Substitutions in a minibinder against MraZ

The target is the transcriptional regulator MraZ from a Betaproteobacteria bacterium.

Target sequence: MFEGAAALTLDDKGRLSMPARHRETLATQYEGRITLTRHPDRCLVIYPRPVWEAKRAELAQMPFEAREWVRIIVGSARSLELDSAGRVLVPAELRTVAGLERDVVLIGLENRLELWDAATRAEHEKAALEAGVPDAFKRFIF

Starting binder, 87 residues: SDEEKEKYKKFLKELGDPEYEELFEEFLKNGFSPSEAFSLVMAYRRYRHHHHHHFPSSSEFLRIIIELVEKEGRKGLIMFLIRLILF

Predicted structure:
């Protein structure tokens, strides 16, 4: 289970140092194996590999009208491993599409992590706080 | 198609809970294609098992989806399904 947010930096090669609590979970339960891909909110989502494999199988069942989004999400997916220091190189293609430069926020969301550009995340939080009461549809997702 | 519809119904029947086949039929009655209805039922089933607290009933889910399509069209439905899978 992944919890909490952490403000981090990417190094000059684009490596992310995984916080120790998440590194321990990934190492002990998932052999350090993860998959990174794009999200419609323009962040990156990071799944333990078995969790991603289940998501991929579900995406394969989508209606034909979803085919472009399936191509974007599945086609951008990169299977990676944490190195011995608990770091992972975020591929340049994924950094570009998520607008990641140096300052990032890593958010634990139980079964996954999200990696955000720090400024973009702040803008999303500000907009959410200003938007008011969600409709019934959004309550279903929360 | 009728062949596609029957294939999905057979799969849903084999799941052993008539609620899923019933929900599938309700989506069809409301103008959803067989592939859309199947995707919605499978999404409902998978996330119901993981998020039972505060998860809507099948009838509430049907109503929410109909309202979503009325408000945002088929584009909104596709994005909803994508987000639900990625959750």
């Amino acid at each position: 289970m992944f919890e909490g947010a952490a403000a981090l930096t990417l190094d000059d090669k684009g490596r992310l140092s995984m916080p120790a609590r998440h590194r321990e979970t990934l190492a002990t339960q998932y052999e350090g194996r993860i998959t990174l891909t794009r999200h419609p909110d323009r962040c990156l989502v990071i799944y333990p590999r078995p969790v991603w494999e289940a998501k991929r199988a579900e995406l394969a069942q989508m209606p034909f009208e979803a085919r472009e989004w399936v191509r974007i999400i599945v086609g951008s997916a990169r299977s990676l491993e944490l190195d011995s220091a608990g770091r992972v190189l975020v591929p340049a293609e994924l950094r570009t599409v998520a607008g990641l430069e140096r300052d990032v926020v890593l958010i634990g969301l139980e079964n996954r992590l999200e990696l955000w550009d720090a400024a973009t995340r702040a803008e999303h939080e500000k907009a959410a706080l200003e938007a008011g009461v969600p409709d019934a549809f959004k309550r279903f997702i929360f | 198609s009728d062949e596609e519809k029957e294939k999905y119904k057979k799969f849903l029947k084999e799941l052993g809970d008539p609620e899923y086949e019933e929900l599938f039929e309700e989506f069809l009655k409301n103008g959803f294609s067989p592939s859309e209805a199947f995707s919605l039922v499978m999404a409902y089933r998978r996330y119901r098992h993981h998020h039972h607290h505060h998860f809507p009933s099948s009838s509430e889910f049907l109503r929410i989806i109909i309202e979503l399509v009325e408000k945002e069209g088929r584009k909104g439905l596709i994005m909803f399904l994508i987000r639900l899978i990625l959750f």

All structures and binding effects described here are computed, not measured.

1. What K to H at position 71 does, basically, is leave predicted binding as it was. In helix 4 of the binder, K71 forms a salt bridge with target D135, whereas the shorter, mostly neutral histidine finds no steady partner. The bridge appears dispensable, and the starting design stays.

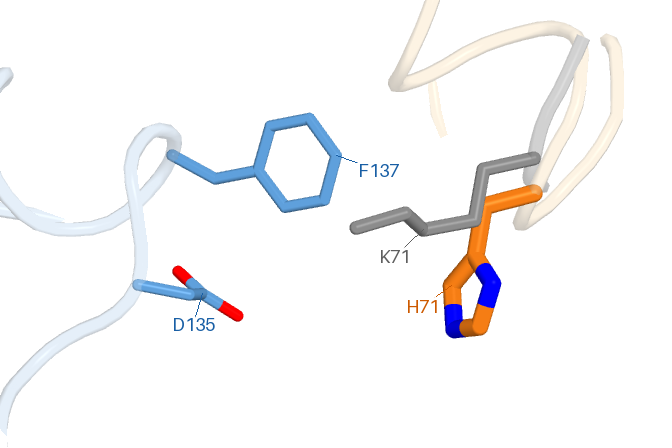
K to H at position 71 near target D135 and F137, with the old side chain gray, the new one orange and target residues blue. Here and below, any dashes link polar atoms that lie close in one sampled model; only those that persist from model to model count as bonds in the text.

2. Carrying I to L at position 78 and L to I at position 86, the binder is predicted to bind more weakly than the best design so far. Both helix 5 residues keep their partners, with L78 adding target P63 and I86 adding target L59. The contacts do not explain the loss, though moving a side-chain branch may spoil a close fit.

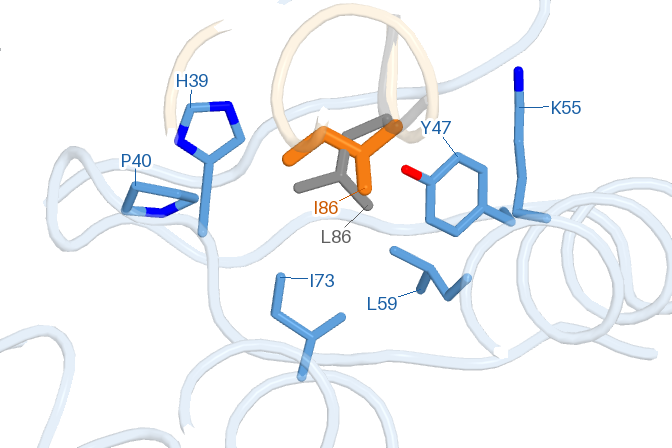
L to I at position 86, with target H39, P40, Y47, L59 and I73.

3. Here I to M at position 78 and I to E at position 85 are examined. Predicted binding is greatly diminished, and the binder cannot be placed reliably on the target. The original I85 rests against target K55, E58, L59 and M62. A negative charge beside E58 and those nonpolar side chains is a plausible cause, although M78 may contribute.

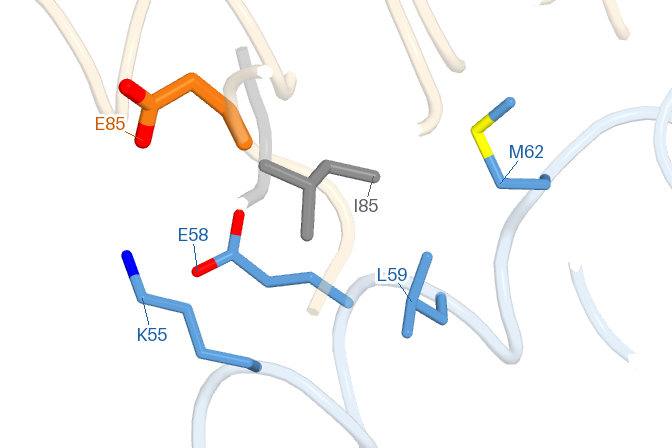
I to E at position 85, laid onto the earlier design's pose, with target K55, E58, L59 and M62.

4. What Y to V at position 47 does, basically, is leave predicted binding about the same. The binder's Y47, in helix 3, has no lasting contact, while valine touches target F140 and I141. Meanwhile, binder I64 loses target F137 and binder F80 loses I141, so gains and losses may cancel.

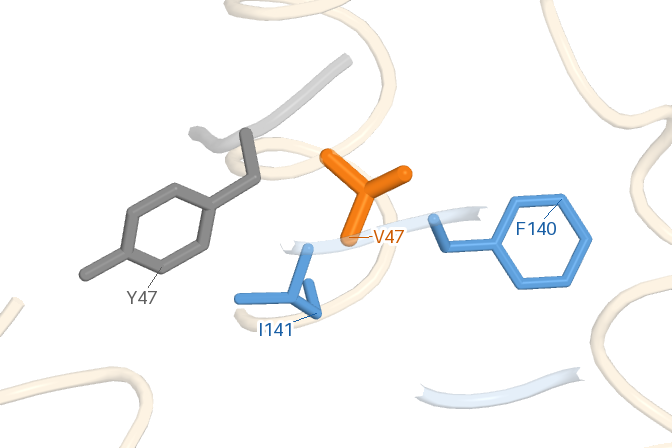
Y to V at position 47, with the old binder laid onto the new pose, near target F140 and I141.

5. With Y to H at position 47, I to V at position 85 and L to V at position 86, the predicted interaction is weaker than that of the best design so far. H47 reaches target F140 and I141, and V85 keeps the isoleucine's partners. V86 still touches target H39 but lets go of P40 and I73, suggesting that valine is too short for this pocket.

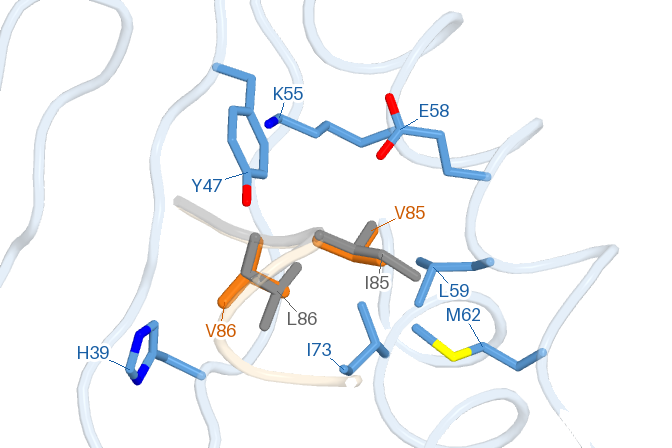
I to V at position 85 and L to V at position 86, with target H39, Y47, L59, M62 and I73.

6. This candidate combines P to L at position 56, R to Q at position 83 and F to I at position 87. Computed binding is essentially unaffected. L56 touches target F140, as proline does. Q83 trades the salt bridge with target D41 for hydrogen bonds to H39 and D41, which may compensate. The terminal I87 keeps the backbone hydrogen bond to target K55 and also meets R112.

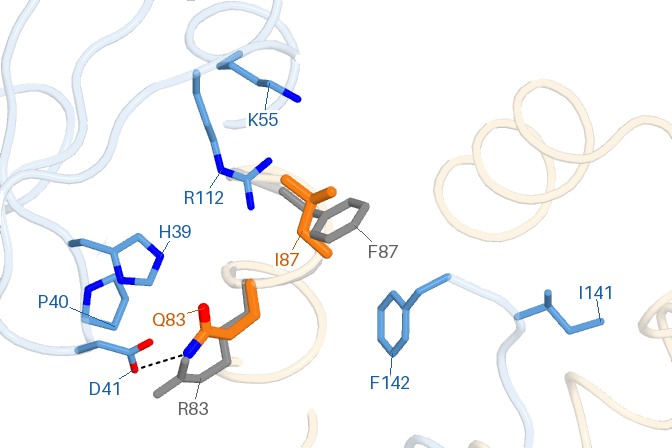
R to Q at position 83 and F to I at position 87, with target H39, D41, K55 and R112.

7. What R to K at position 46, Y to I at position 47 and L to N at position 86 do together is sharply reduce predicted binding. No dependable bound arrangement emerges. Lysine keeps the charge with which binder R46 pairs with target E58. The likelier culprit is asparagine, whose polar amide replaces a leucine nestled against target H39, P40 and I73, but it is not tested alone.

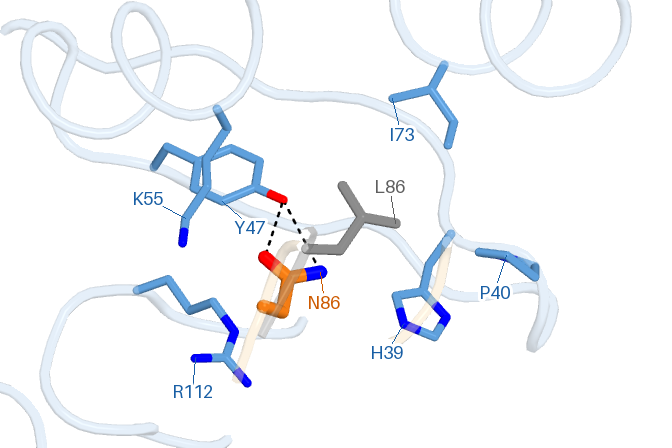
L to N at position 86, with target H39, P40, Y47 and I73.

8. Carrying P to E at position 56 and F to Y at position 80, the binder forms a weaker predicted interaction than the best design so far. E56 exchanges contact with target F140 for a salt bridge to R139. Y80 loses the phenylalanine's hold on target F137, F140 and I141. Its hydroxyl may suit this oily patch poorly, and an exposed salt bridge may not repay the lost packing.

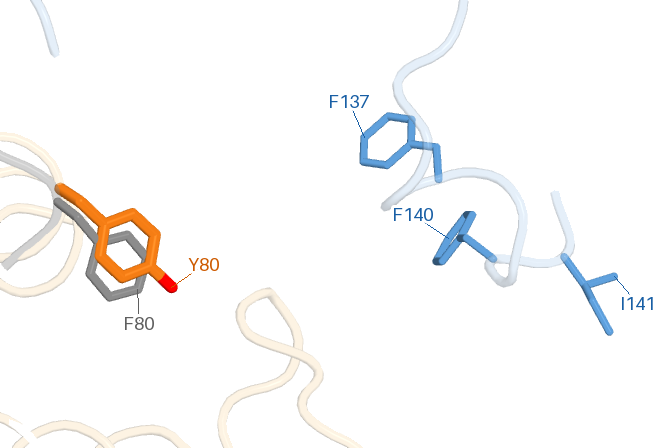
F to Y at position 80, with target F137, F140 and I141.

9. Here Y to L at position 47 and F to M at position 87 are examined. Predicted binding is enhanced. L47 makes no steady target contact, and M87 keeps the same backbone hydrogen bond to target K55, so the contacts leave the gain unexplained. Both substitutions are carried forward.

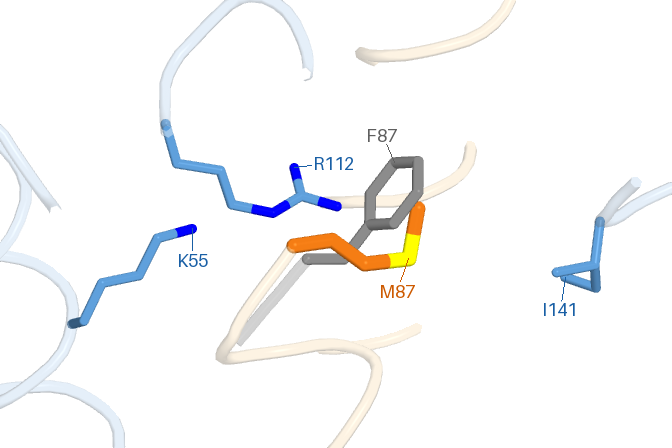
F to M at position 87, with target K55, R112 and I141.

10. What E to M at position 36 does, basically, is boost predicted binding. In helix 3, the binder's E36 touches target P63 but lies close to the like-charged E65. Methionine lies against both without a charge, so relief of repulsion is a likely reason. M36 joins the best design so far.

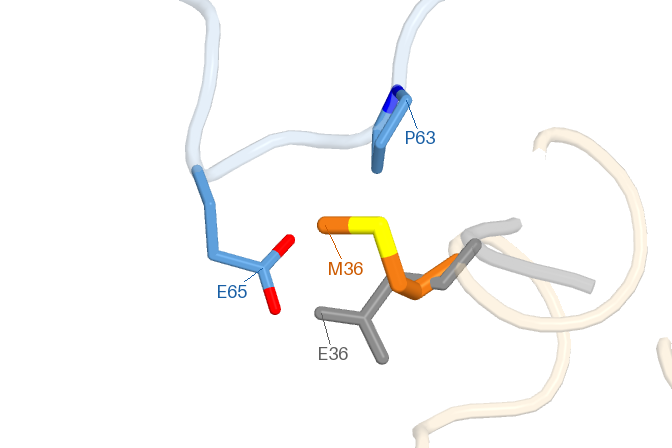
E to M at position 36, with target P63 and E65.

11. With S to T at position 33, L to Q at position 81 and I to T at position 85, the modelled interaction is weaker than that of the best design so far. Loop residue 33 gives up only a faint contact with target E65. More tellingly, Q81 merely grazes target M62 and T85 loses it. Polar side chains probably cover this methionine less well than the hydrocarbons they replace.

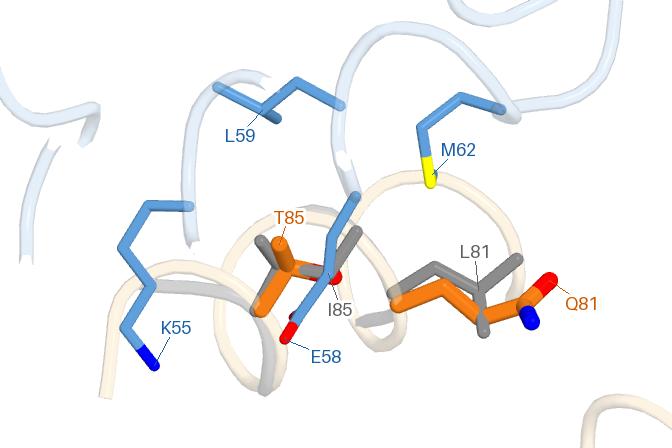
L to Q at position 81 and I to T at position 85, with target E58, L59 and M62.

12. The next candidate has S to N at position 33, L to I at position 68 and I to M at position 85. Predicted binding is diminished. N33 skims target E65 as serine does, and I68 loses a marginal contact with target F137. M85 keeps target E58 and M62 but misses L59, while binder I82 loses target I73. Being nonpolar may not suffice at position 85 if the shape is different.

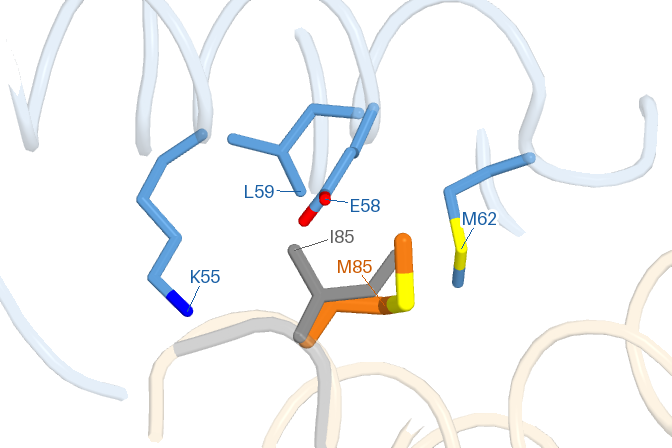
I to M at position 85, with target K55, E58, L59 and M62.

13. What S to R at position 39, R to K at position 83 and L to V at position 84 do together is boost predicted binding. In helix 3, S39 only brushes target Q61 and P63, whereas the longer arginine hydrogen-bonds to the Q61 backbone and lies along M62 and P63. K83 preserves the salt bridge with target D41, and position 84 still has no steady partner. Binder I78 also gains target M62 and P63, and binder R74 pairs with target E65. R39 is the most visible change, but the credit belongs to the set, which is carried forward.

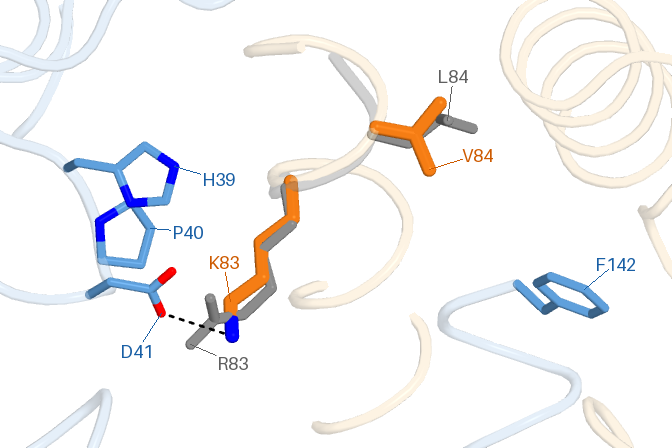
R to K at position 83 and L to V at position 84, with target H39, P40, D41 and F142.

14. Carrying R to E at position 74 and L to F at position 86, the binder is expected to bind more weakly than the best design so far. E74 turns the salt bridge with target E65 into a meeting of like charges. F86 extends to target V45 and L59, but binder R39 loses its hydrogen bond to target Q61. Repulsion, the bulkier ring or both could be responsible.

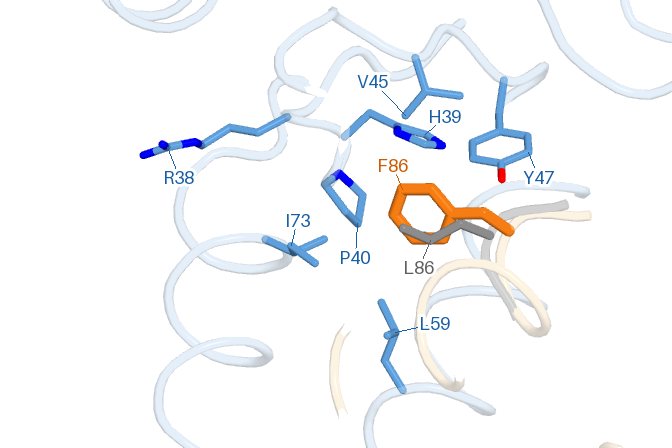
L to F at position 86, with target H39, P40, V45, L59 and I73.

15. Here I to V at position 85 is examined alone. Predicted binding is largely unaffected, and I85 stays. Valine keeps the backbone hydrogen bond to target K55 and rests on E58 and L59, though it no longer packs against K55 or M62. A smaller branched hydrocarbon seems adequate, which points to the other substitutions for the loss in candidate 5.

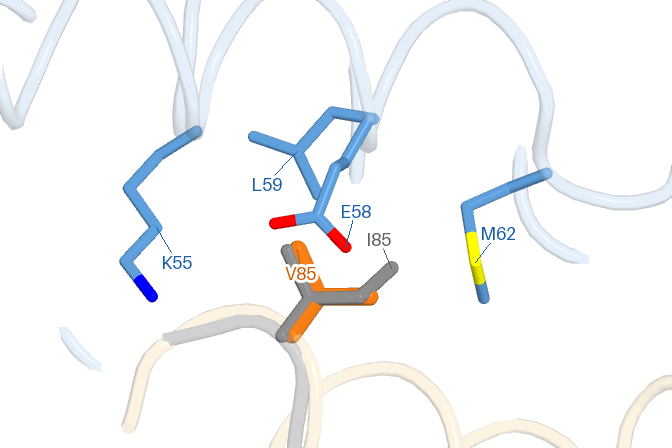
I to V at position 85, with target K55, E58, L59 and M62.

16. What F to W at position 55 and L to M at position 86 do, basically, is leave predicted binding unchanged. The larger W55 firms up a slight contact with target F140. M86 retains target H39, P40 and I73 and the backbone hydrogen bond to target Y47, suggesting that a flexible nonpolar chain can stand in for leucine. Neither is adopted.

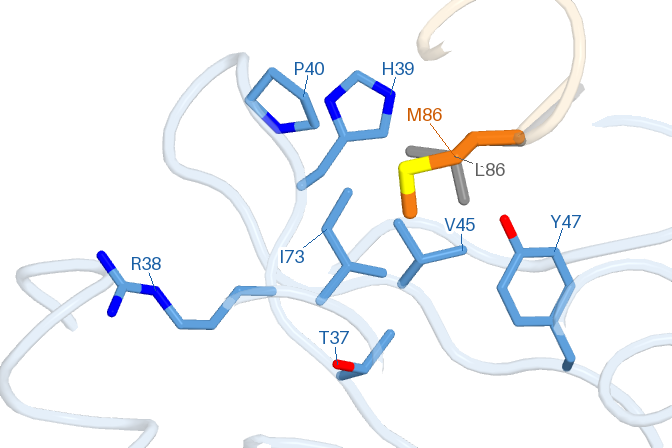
L to M at position 86, with target H39, P40, Y47 and I73.

17. With R to K at position 39 and M to F at position 87, the computed interaction is weaker than that of the best design so far. K39 keeps target Q61 and P63 but loses M62. F87 keeps the backbone hydrogen bond to target K55 and touches R112, but drops the one to N111. Either loss could matter, since each substitution alters a position changed in an earlier gain.

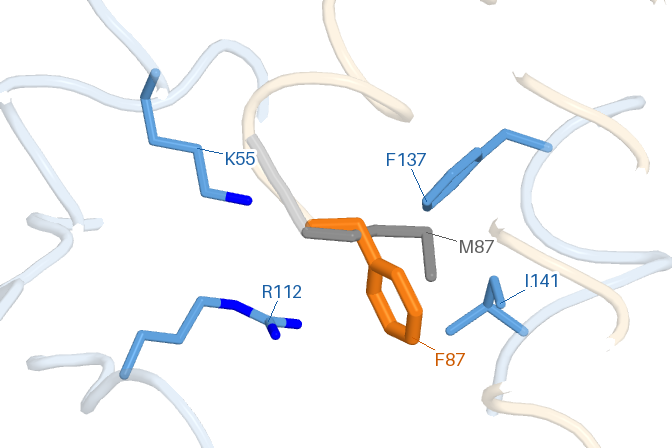
M to F at position 87, with target K55, R112, F137 and I141.

18. Here F to L at position 80 and M to I at position 87 are examined. Predicted binding is about the same, and neither is kept. By now F80 only grazes target F140, whereas leucine settles against F140 and I141. I87 gives up the hydrogen bond to target N111 and meets R112 and F140. The added packing may just offset that loss.

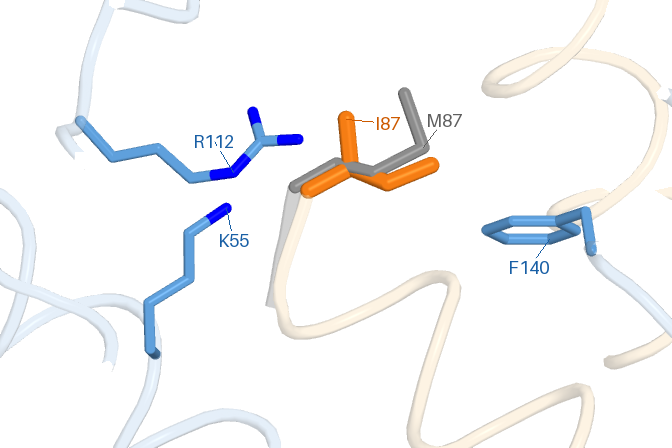
M to I at position 87, with target K55, R112 and F140.

The best design overall is candidate 13, which is predicted to bind far better than the starting design. It carries E to M at position 36, S to R at position 39, Y to L at position 47, R to K at position 83, L to V at position 84 and F to M at position 87.

Final binder: SDEEKEKYKKFLKELGDPEYEELFEEFLKNGFSPSMAFRLVMAYRRLRHHHHHHFPSSSEFLRIIIELVEKEGRKGLIMFLIKVILM

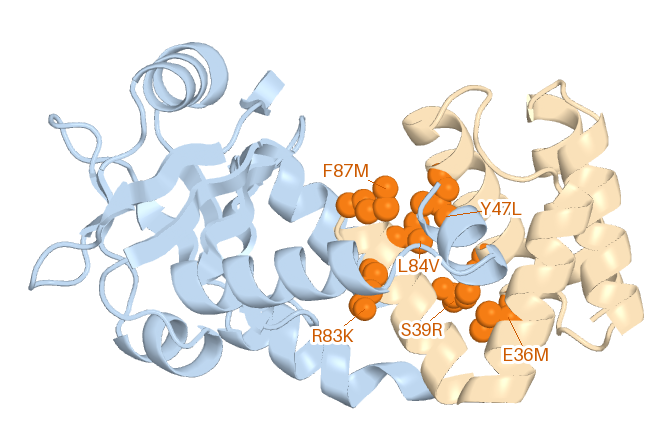
The final complex, with the target pale blue, the binder pale orange and the side chains that differ from the start as orange spheres.

The predictions favor a nonpolar face on the binder's helix 5, where I78, M79, L81, I82, I85 and L86 cover target P40, L59, M62, A66, W69 and I73. Position 85 suits isoleucine or valine, and position 86 leucine or methionine. Candidates with polar residues at 81, 85 or 86 fare worse, as do those with methionine at 85 or isoleucine, valine or phenylalanine at 86, though all carry other substitutions. The backbone at binder positions 85 to 87 hydrogen-bonds to target K55, Y47 and N111, and methionine or isoleucine serves at 87.

Around this core, the predictions favor arginine at binder position 39, reaching the target's Q61 backbone, and a positive or hydrogen-bonding side chain at 83, facing target D41. Binder R46 and R74 pair with target E58 and E65. Position 80 appears to prefer a nonpolar residue toward target F140. Negative charge near target E65 is best avoided, as the methionine at binder position 36 shows most directly.